Scientist: How can a nanobody grip a site where greasy helical side chains lie beside a loop carrying both acidic and basic groups? The target is an excisionase-like domain-containing protein from Burkholderiales.

Target sequence: MECRYCHRQKVAAMSAVLPQKMPRLVPIAEWAKIVFGEHAPCGNTLRRWTHEGRISPQPKRVGNNYFVPPSAEYRGD

Starting nanobody: QVQLQESGGGLVMTGGSLRLSCAVSGRTSSVAVIAWFRQAPGKEREFVSGMLWVTGLTYSADSVKDRFTISRDKTKNTVYLQMNSLKPEDTAVYYCAADTRYSPGTLFPPTGYKYWGQGTQVTVSS

Co-folded model of the target and the binder:
């Protein structure tokens, strides 16, 4: 069984320096293309899903756009 | 919770066809993805075909994509697997699986699915 705490603690120990320790974030539309391909929903649907809590982790608003890790998941619940 | 029940399995000759059904009940509005898996004796459970519930987008394993089609009844919570041109190597227990979450990394492995049916046996004879 791998030790997840060792990897997380190394990242946490470095996090006191800068907020840029997070994995890269992409615009929510790019995430949607990754997850749904050519059938990705439109921007209005993605904003609605964000407000309904259907994307995890919760998208971060930067200016007029929402950003998520590329690994974010769609949640039906 | 989500409950799944497969039906439609049986014995069929090589080259024949079967249609499997998966009835979905319980908290069906929470379903994000449904897939068919199969497990032959002595082998690991493997992905056959799946559907993203919210978009209807489908995926099938390369070994079956020309012969098997996943579909759903838009008026019911039922998913189908149409299996054509069956071969002896398609012999397996077929499982319906579902989950309330989806990302591309969780589509193919069985560990991406929380809810499972009991399985239905498909046997293809020469």
């Amino acid at each position: 069984m791998e030790c997840r705490y060792c990897h997380r603690q190394k990242v946490a120990a470095m996090s006191a320096v800068l907020p840029q320790k997070m994995p890269r974030l992409v615009p929510i539309a790019e995430w949607a293309k990754i997850v749904f391909g050519e059938h990705a929903p439109c921007g209005n649907t993605l904003r609605r899903w964000t407000h309904e809590g259907r994307i995890s982790p919760q998208p971060k608003r930067v200016g007029n756009n929402y950003f998520v890790p590329p690994s974010a998941e769609y949640r039906g619940d | 919770q989500v409950q799944l029940q497969e039906s439609g399995g049986g014995l069929v000759m090589t080259g024949g066809s079967l249609r499997l059904s998966c009835a979905v009940s319980g908290r069906t509005s929470s379903v994000a993805v449904i897939a068919w898996f199969r497990q032959a004796p002595g082998k690991e459970r493997e992905f056959v075909s799946g559907m993203l519930w919210v978009t209807g987008l489908t995926y099938s394993a390369d070994s079956v994509k020309d012969r098997f089609t996943i579909s759903r009844d838009k008026t019911k919570n039922t998913v189908y697997l149409q299996m054509n041109s069956l071969k002896p190597e398609d012999t397996a227990v077929y499982y319906c699986a579902a989950d309330t979450r989806y990302s591309p990394g969780t589509l193919f492995p069985p560990t991406g699915y929380k809810y499972w049916g009991q399985g239905t046996q498909v046997t293809v004879s020469s």

Colleague: It has to cover the hydrophobic surface while accommodating those charges. Every structure and outcome here is computed, with effects judged by comparing predicted interfaces, and none is measured. Numbering runs sequentially along each chain, not by an antibody scheme. Each mutant is compared with the template, the best design so far.

Scientist: Take A32Y+L52I+R101D+P104L. The binder's Ala32 rests on the target's Tyr74, Leu52 on Phe36, and Pro104 on Ile34 and Val35. Its Arg101 lies along Glu73 and Arg75, forming a salt bridge with the glutamate.

Colleague: That is a large predicted loss, with no reliable binding geometry. An aspartate could repel Glu73 and the larger side chains could crowd the site, but no single change can be blamed.

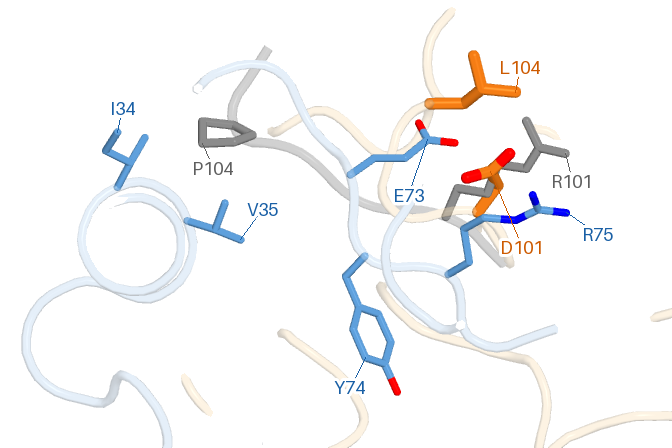
R101D and P104L laid onto the template's pose, with old side chains gray, new ones orange, and target Ile34, Val35, Glu73, Tyr74 and Arg75 blue. Dashes in these pictures mark polar contacts in a single prediction; some don't hold up in repeat predictions, and the text doesn't count them.

Scientist: What about R101L alone, replacing the arginine that pairs with the target's Glu73?

Colleague: It is less likely to bind, by the model, and its placement is uncertain. Leucine keeps some hydrocarbon surface but lacks arginine's reach and charge, which probably suit this polar loop.

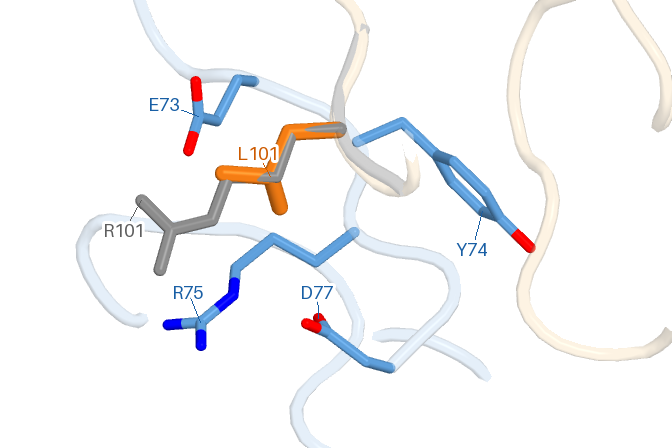
R101L laid onto the template's pose near target Glu73, Tyr74, Arg75 and Asp77.

Scientist: And T100K+R101H? Besides Arg101, this alters the binder's Thr100, which hydrogen-bonds to the target's Asp77 and, backbone to backbone, to Gly76.

Colleague: Another predicted loss, with no dependable pose. Histidine is shorter than arginine and mostly neutral, while lysine may not reproduce threonine's close fit. Either could be responsible.

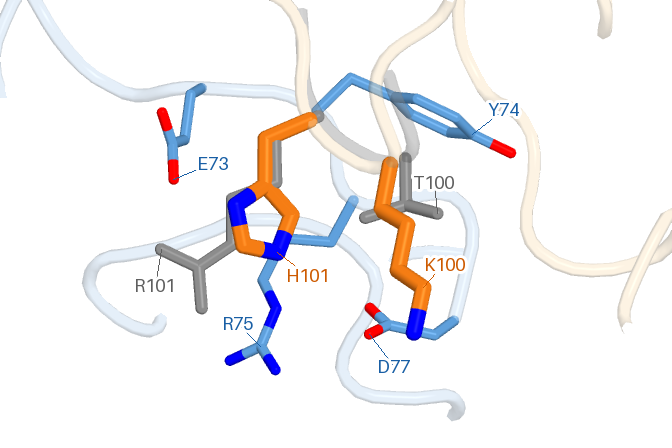
T100K and R101H near target Glu73, Tyr74, Arg75 and Asp77.

Scientist: In CDR2, Thr55 sits against the target's Phe36. What does T55V do?

Colleague: It brings a predicted gain and becomes the template. Val55 still meets Phe36. Swapping a hydroxyl for a methyl preserves the branched shape and plausibly gives the aromatic ring a better nonpolar neighbour.

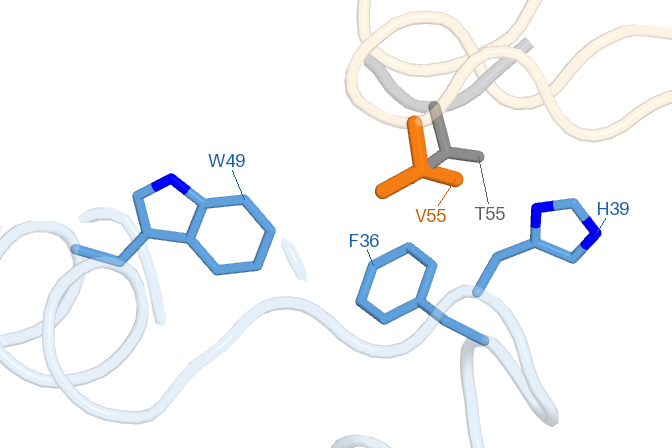
T55V beside target Phe36, His39 and Trp49.

Scientist: Consider R27L+A32L+L52I+Y102F. The binder's Arg27 grazes Asp77, Ala32 touches Tyr74, and Leu52 touches Phe36. Its Tyr102 leans on Val35 and shares a backbone hydrogen bond with Tyr74.

Colleague: This mutant is much less likely to bind, by the model, and finds no convincing pose. Both mutants that enlarge Ala32 fare badly, but both also carry L52I and other changes, so crowding there is only a possibility.

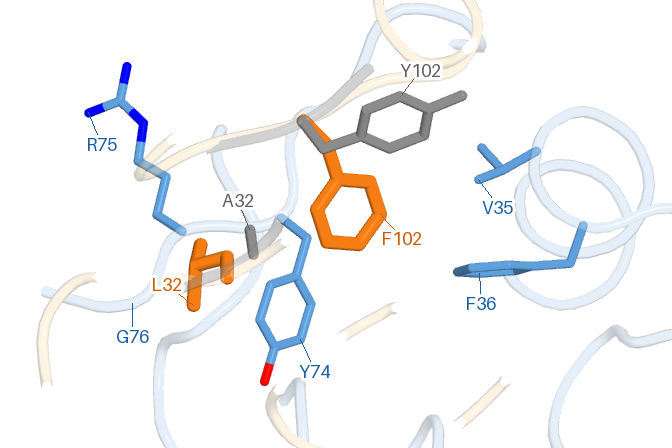
Y102F and A32L near target Val35, Phe36, Tyr74, Arg75 and Gly76.

Scientist: How about V54W+T100N? The binder's Val54 nestles against Trp49 and Tyr74, and Thr100 has its backbone bond to Gly76.

Colleague: The predicted loss is large, and the complex cannot be placed with confidence. Tryptophan may be too bulky beside those two target rings, though asparagine could also disturb CDR3.

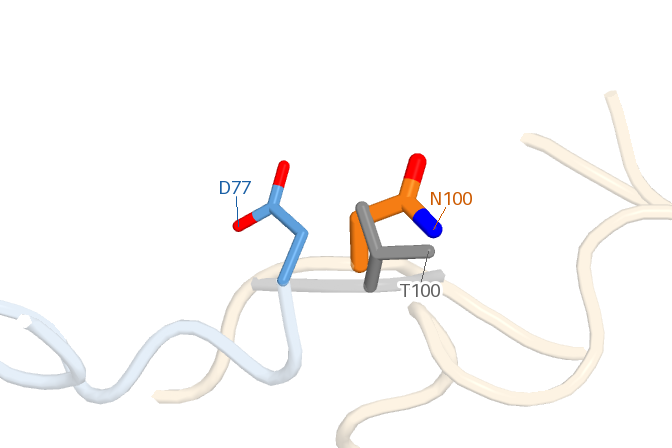
T100N beside target Asp77.

Scientist: Suppose Y102S is the only change, at the tyrosine that contacts the target's Val35 and the backbone of Tyr74.

Colleague: It becomes far less likely to bind, by the model, with no trustworthy pose. Serine could make the same backbone bond, so the likely problem is losing the ring that covers Val35.

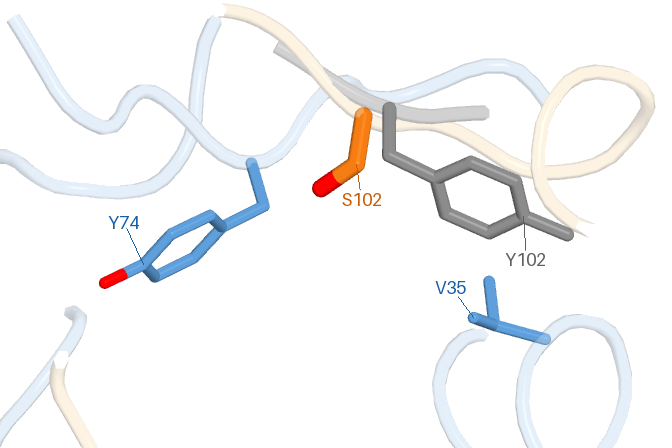
Y102S near target Val35 and Tyr74.

Scientist: The binder's Pro104 also lies on Val35. What happens with P104W?

Colleague: A predicted loss, and the binding geometry is again unresolved. Proline offers a compact nonpolar surface and restrains the loop, and a bulky replacement may spoil either role.

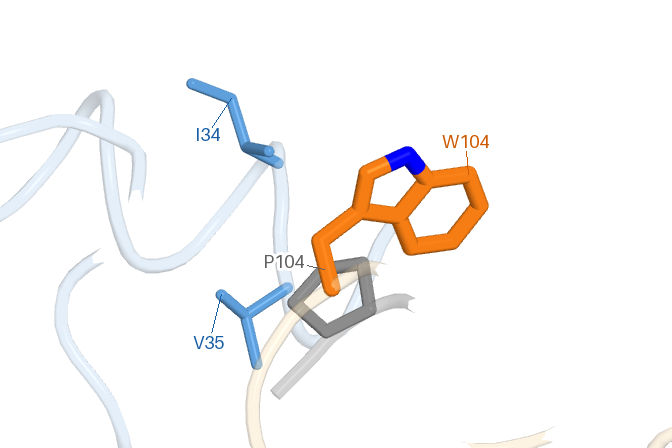
P104W near target Ile34 and Val35.

Scientist: What of L57R+S103T? The binder's Leu57 touches His39, and its Ser103 touches Glu73.

Colleague: The pair is more likely to bind, by the model, and both changes enter the template. Arg57 contacts His39 and Phe36 and hydrogen-bonds to the Phe36 backbone, while Thr103 stays against Glu73. Arginine suits the exposed carbonyls at a helix end, although its share of the gain isn't isolated.

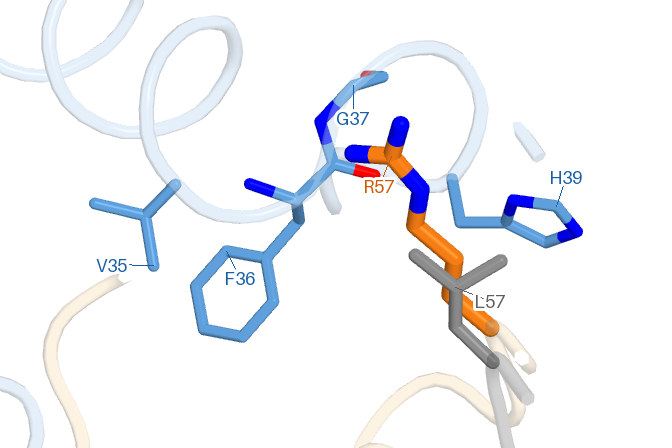
L57R beside target Val35, Phe36, Gly37 and His39.

Scientist: Pro109, in CDR3, makes no consistent contact with the target. How does P109L fare?

Colleague: It gives a predicted loss. Leu109 stays clear of the target too, while the binder's Thr103 trades packing against Glu73 for a hydrogen bond to it. That hints at a shifted loop without really explaining the result.

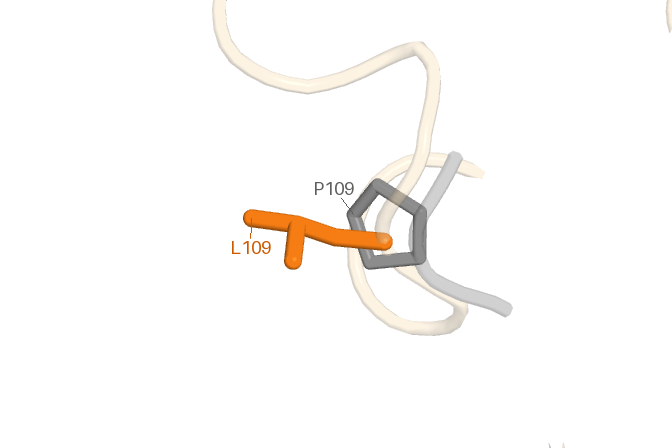
P109L, with no target residue close enough to draw.

Scientist: And R101A? In this template the binder's Arg101 lies against Glu73 and Arg75, close to the latter's like charge, and forms salt bridges with Glu73 and Asp77.

Colleague: Here the predicted loss is large. Ala101 only brushes Glu73, Tyr74 and Arg75. Together with the leucine result, this suggests that arginine's length and charge outweigh any repulsion from Arg75.

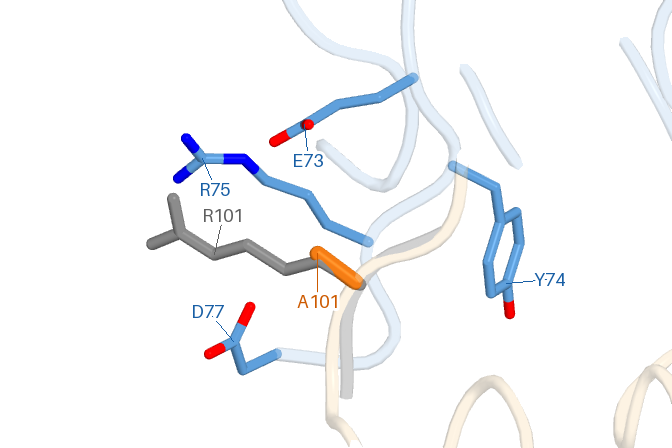
R101A near target Glu73, Tyr74, Arg75 and Asp77.

Scientist: Take L52V+G105L+L107V+P109L. The binder's Leu52 rests on Phe36, whereas Gly105, Leu107 and Pro109 have no lasting hold on the target.

Colleague: Together they yield a predicted gain, and all four are kept. Val52 still meets Phe36, and the other three remain off the interface. Hydrogen bonds appear from the binder's Val55 backbone to His39, and from Arg57 and Tyr102 to the target's Val35 backbone, while Arg101 loses its bridge to Asp77. The loops may seat better against the helix. P109L is unfavourable alone, so its effect either depends on context or is outweighed.

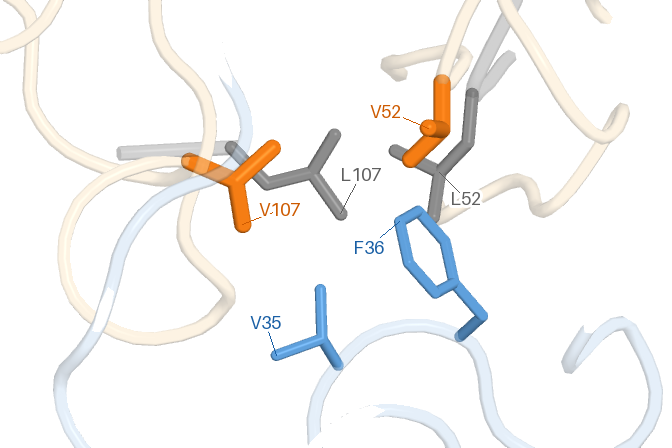
L52V and L107V, with target Val35 and Phe36.

Scientist: In CDR1, Ser30 touches the target's Asp77. What about S30H?

Colleague: The prediction is essentially unchanged, so the template keeps serine. His30 also touches Asp77, and the bond from the binder's Val55 to His39 drops out. The larger side chain appears to fit without adding anything.

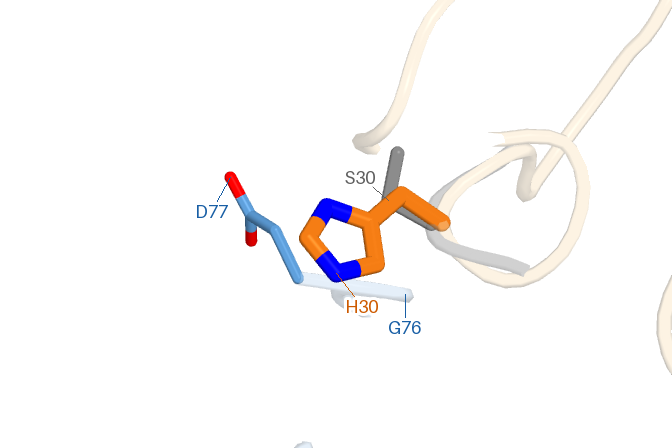
S30H near target Gly76 and Asp77.

Scientist: How does R57F+P110V compare? The binder's Arg57 now hydrogen-bonds to the backbones of Ile34 and Val35 and contacts Phe36 and His39. Pro110 has no regular target partner.

Colleague: It is far less likely to bind, by the model. Phe57 retains only the His39 contact, Val110 makes no steady one, and Val55's bond to His39 disappears. Phenylalanine's side chain cannot donate hydrogen bonds to the helix carbonyls, making it the likelier cause, though this pair alone can't establish that.

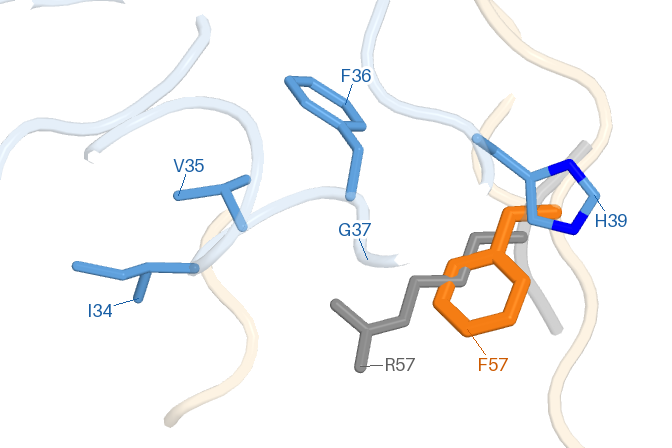
R57F beside target Ile34, Val35, Phe36, Gly37 and His39.

Scientist: What about T111S, at a CDR3 threonine without stable target contacts?

Colleague: There is no appreciable predicted difference, and threonine stays. Ser111 is also off the interface. Val55's bond to the target's His39 vanishes again, so that bond seems to matter little.

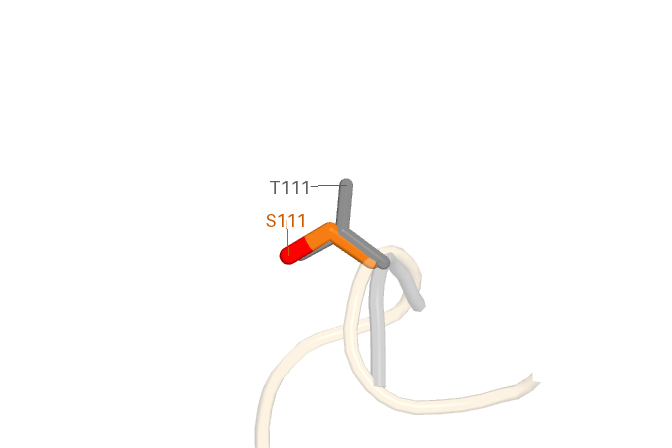
T111S, with no target residue within drawing range.

Scientist: Its neighbour Gly112 doesn't steadily touch the target either. And G112S?

Colleague: That mutant is more likely to bind, by the model, and takes over as the template. Ser112 gains no consistent contact, so the interface offers no explanation. Replacing glycine might steady the loop.

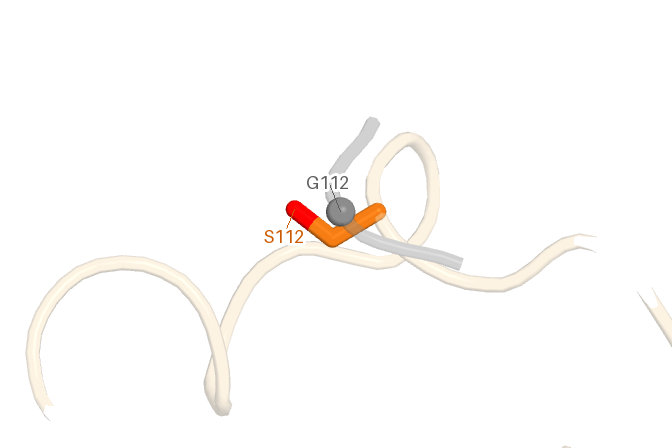
G112S, with no target residue near enough to show.

Scientist: What does P110V do by itself, given that Pro110 sits off the interface?

Colleague: The prediction hardly moves, and proline is retained. Val110 doesn't engage the target either. Although the template now includes Ser112, this supports R57F as the source of that pair's loss.

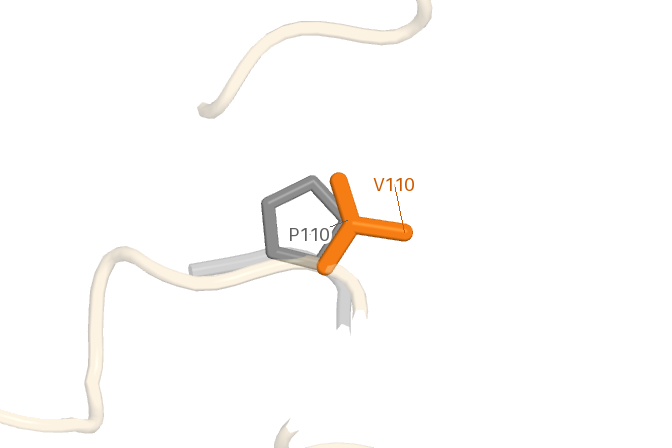
P110V, with no nearby target residue to draw.

Scientist: Consider G56Y+F108P. The binder's Gly56 just skims His39, and Phe108 has no persistent target contact.

Colleague: The result is a predicted gain, and both changes are kept. Tyr56 lies against His39, which Arg57 no longer packs against, and Pro108 remains off the interface. Ring-to-ring contact could help, as could a stiffer CDR3, but the two effects aren't separated.

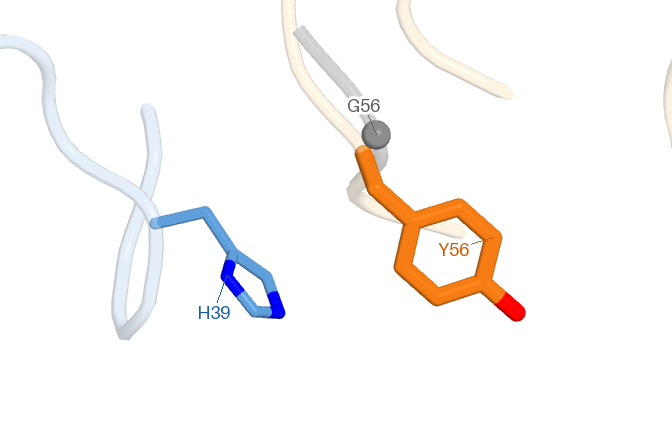
G56Y beside target His39.

Scientist: Which design comes out best overall?

Colleague: That last mutant, which carries T55V, L57R+S103T, L52V+G105L+L107V+P109L, G112S and G56Y+F108P. It is far more likely to bind than the starting nanobody, by the model, and its interface is predicted with confidence.

Final sequence: QVQLQESGGGLVMTGGSLRLSCAVSGRTSSVAVIAWFRQAPGKEREFVSGMVWVVYRTYSADSVKDRFTISRDKTKNTVYLQMNSLKPEDTAVYYCAADTRYTPLTVPLPTSYKYWGQGTQVTVSS

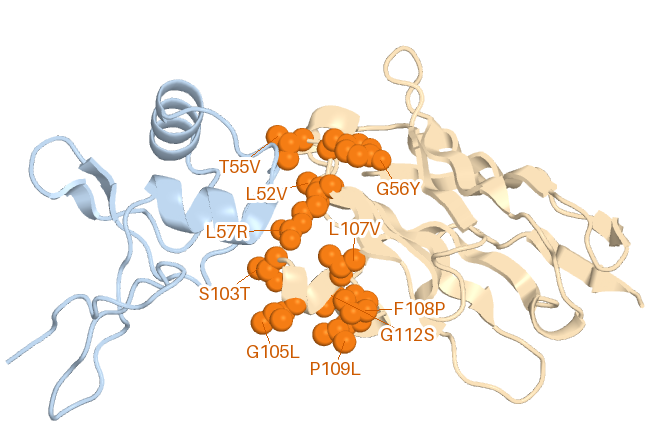
The whole final complex, with the target pale blue, the binder pale orange, and side chains that differ from the start as orange spheres.

Scientist: So what does this target want from a binder?

Colleague: The predictions favor compact nonpolar side chains in CDR2, with Val52 and Val55 on the target's Phe36 and Val54 against Trp49 and Tyr74. Beside them, Arg57 supplies hydrogen bonds to the helix backbone at Ile34 and Val35, and Tyr56 covers His39. Of these changes, only T55V shows its gain in isolation.

In CDR3, they favor a long, positive side chain at 101 along the target's Glu73 and Arg75, although the final pose shows packing there rather than a salt bridge. Tyr102 should keep its ring on Val35 and Phe36 and its hydrogen bonds to the backbones of Val35 and Tyr74. Pro104 provides a small cover for Val35, and Thr100 bonds to Gly76 and Asp77. Positions off the interface count too, as Ser112 suggests.

The predictions argue against shortening or neutralizing Arg101, shrinking Tyr102, enlarging Pro104, or removing the hydrogen-bond donors at 57. Extra bulk at 32 or 54 and replacing Thr100 also look risky, though that evidence comes only from combined changes.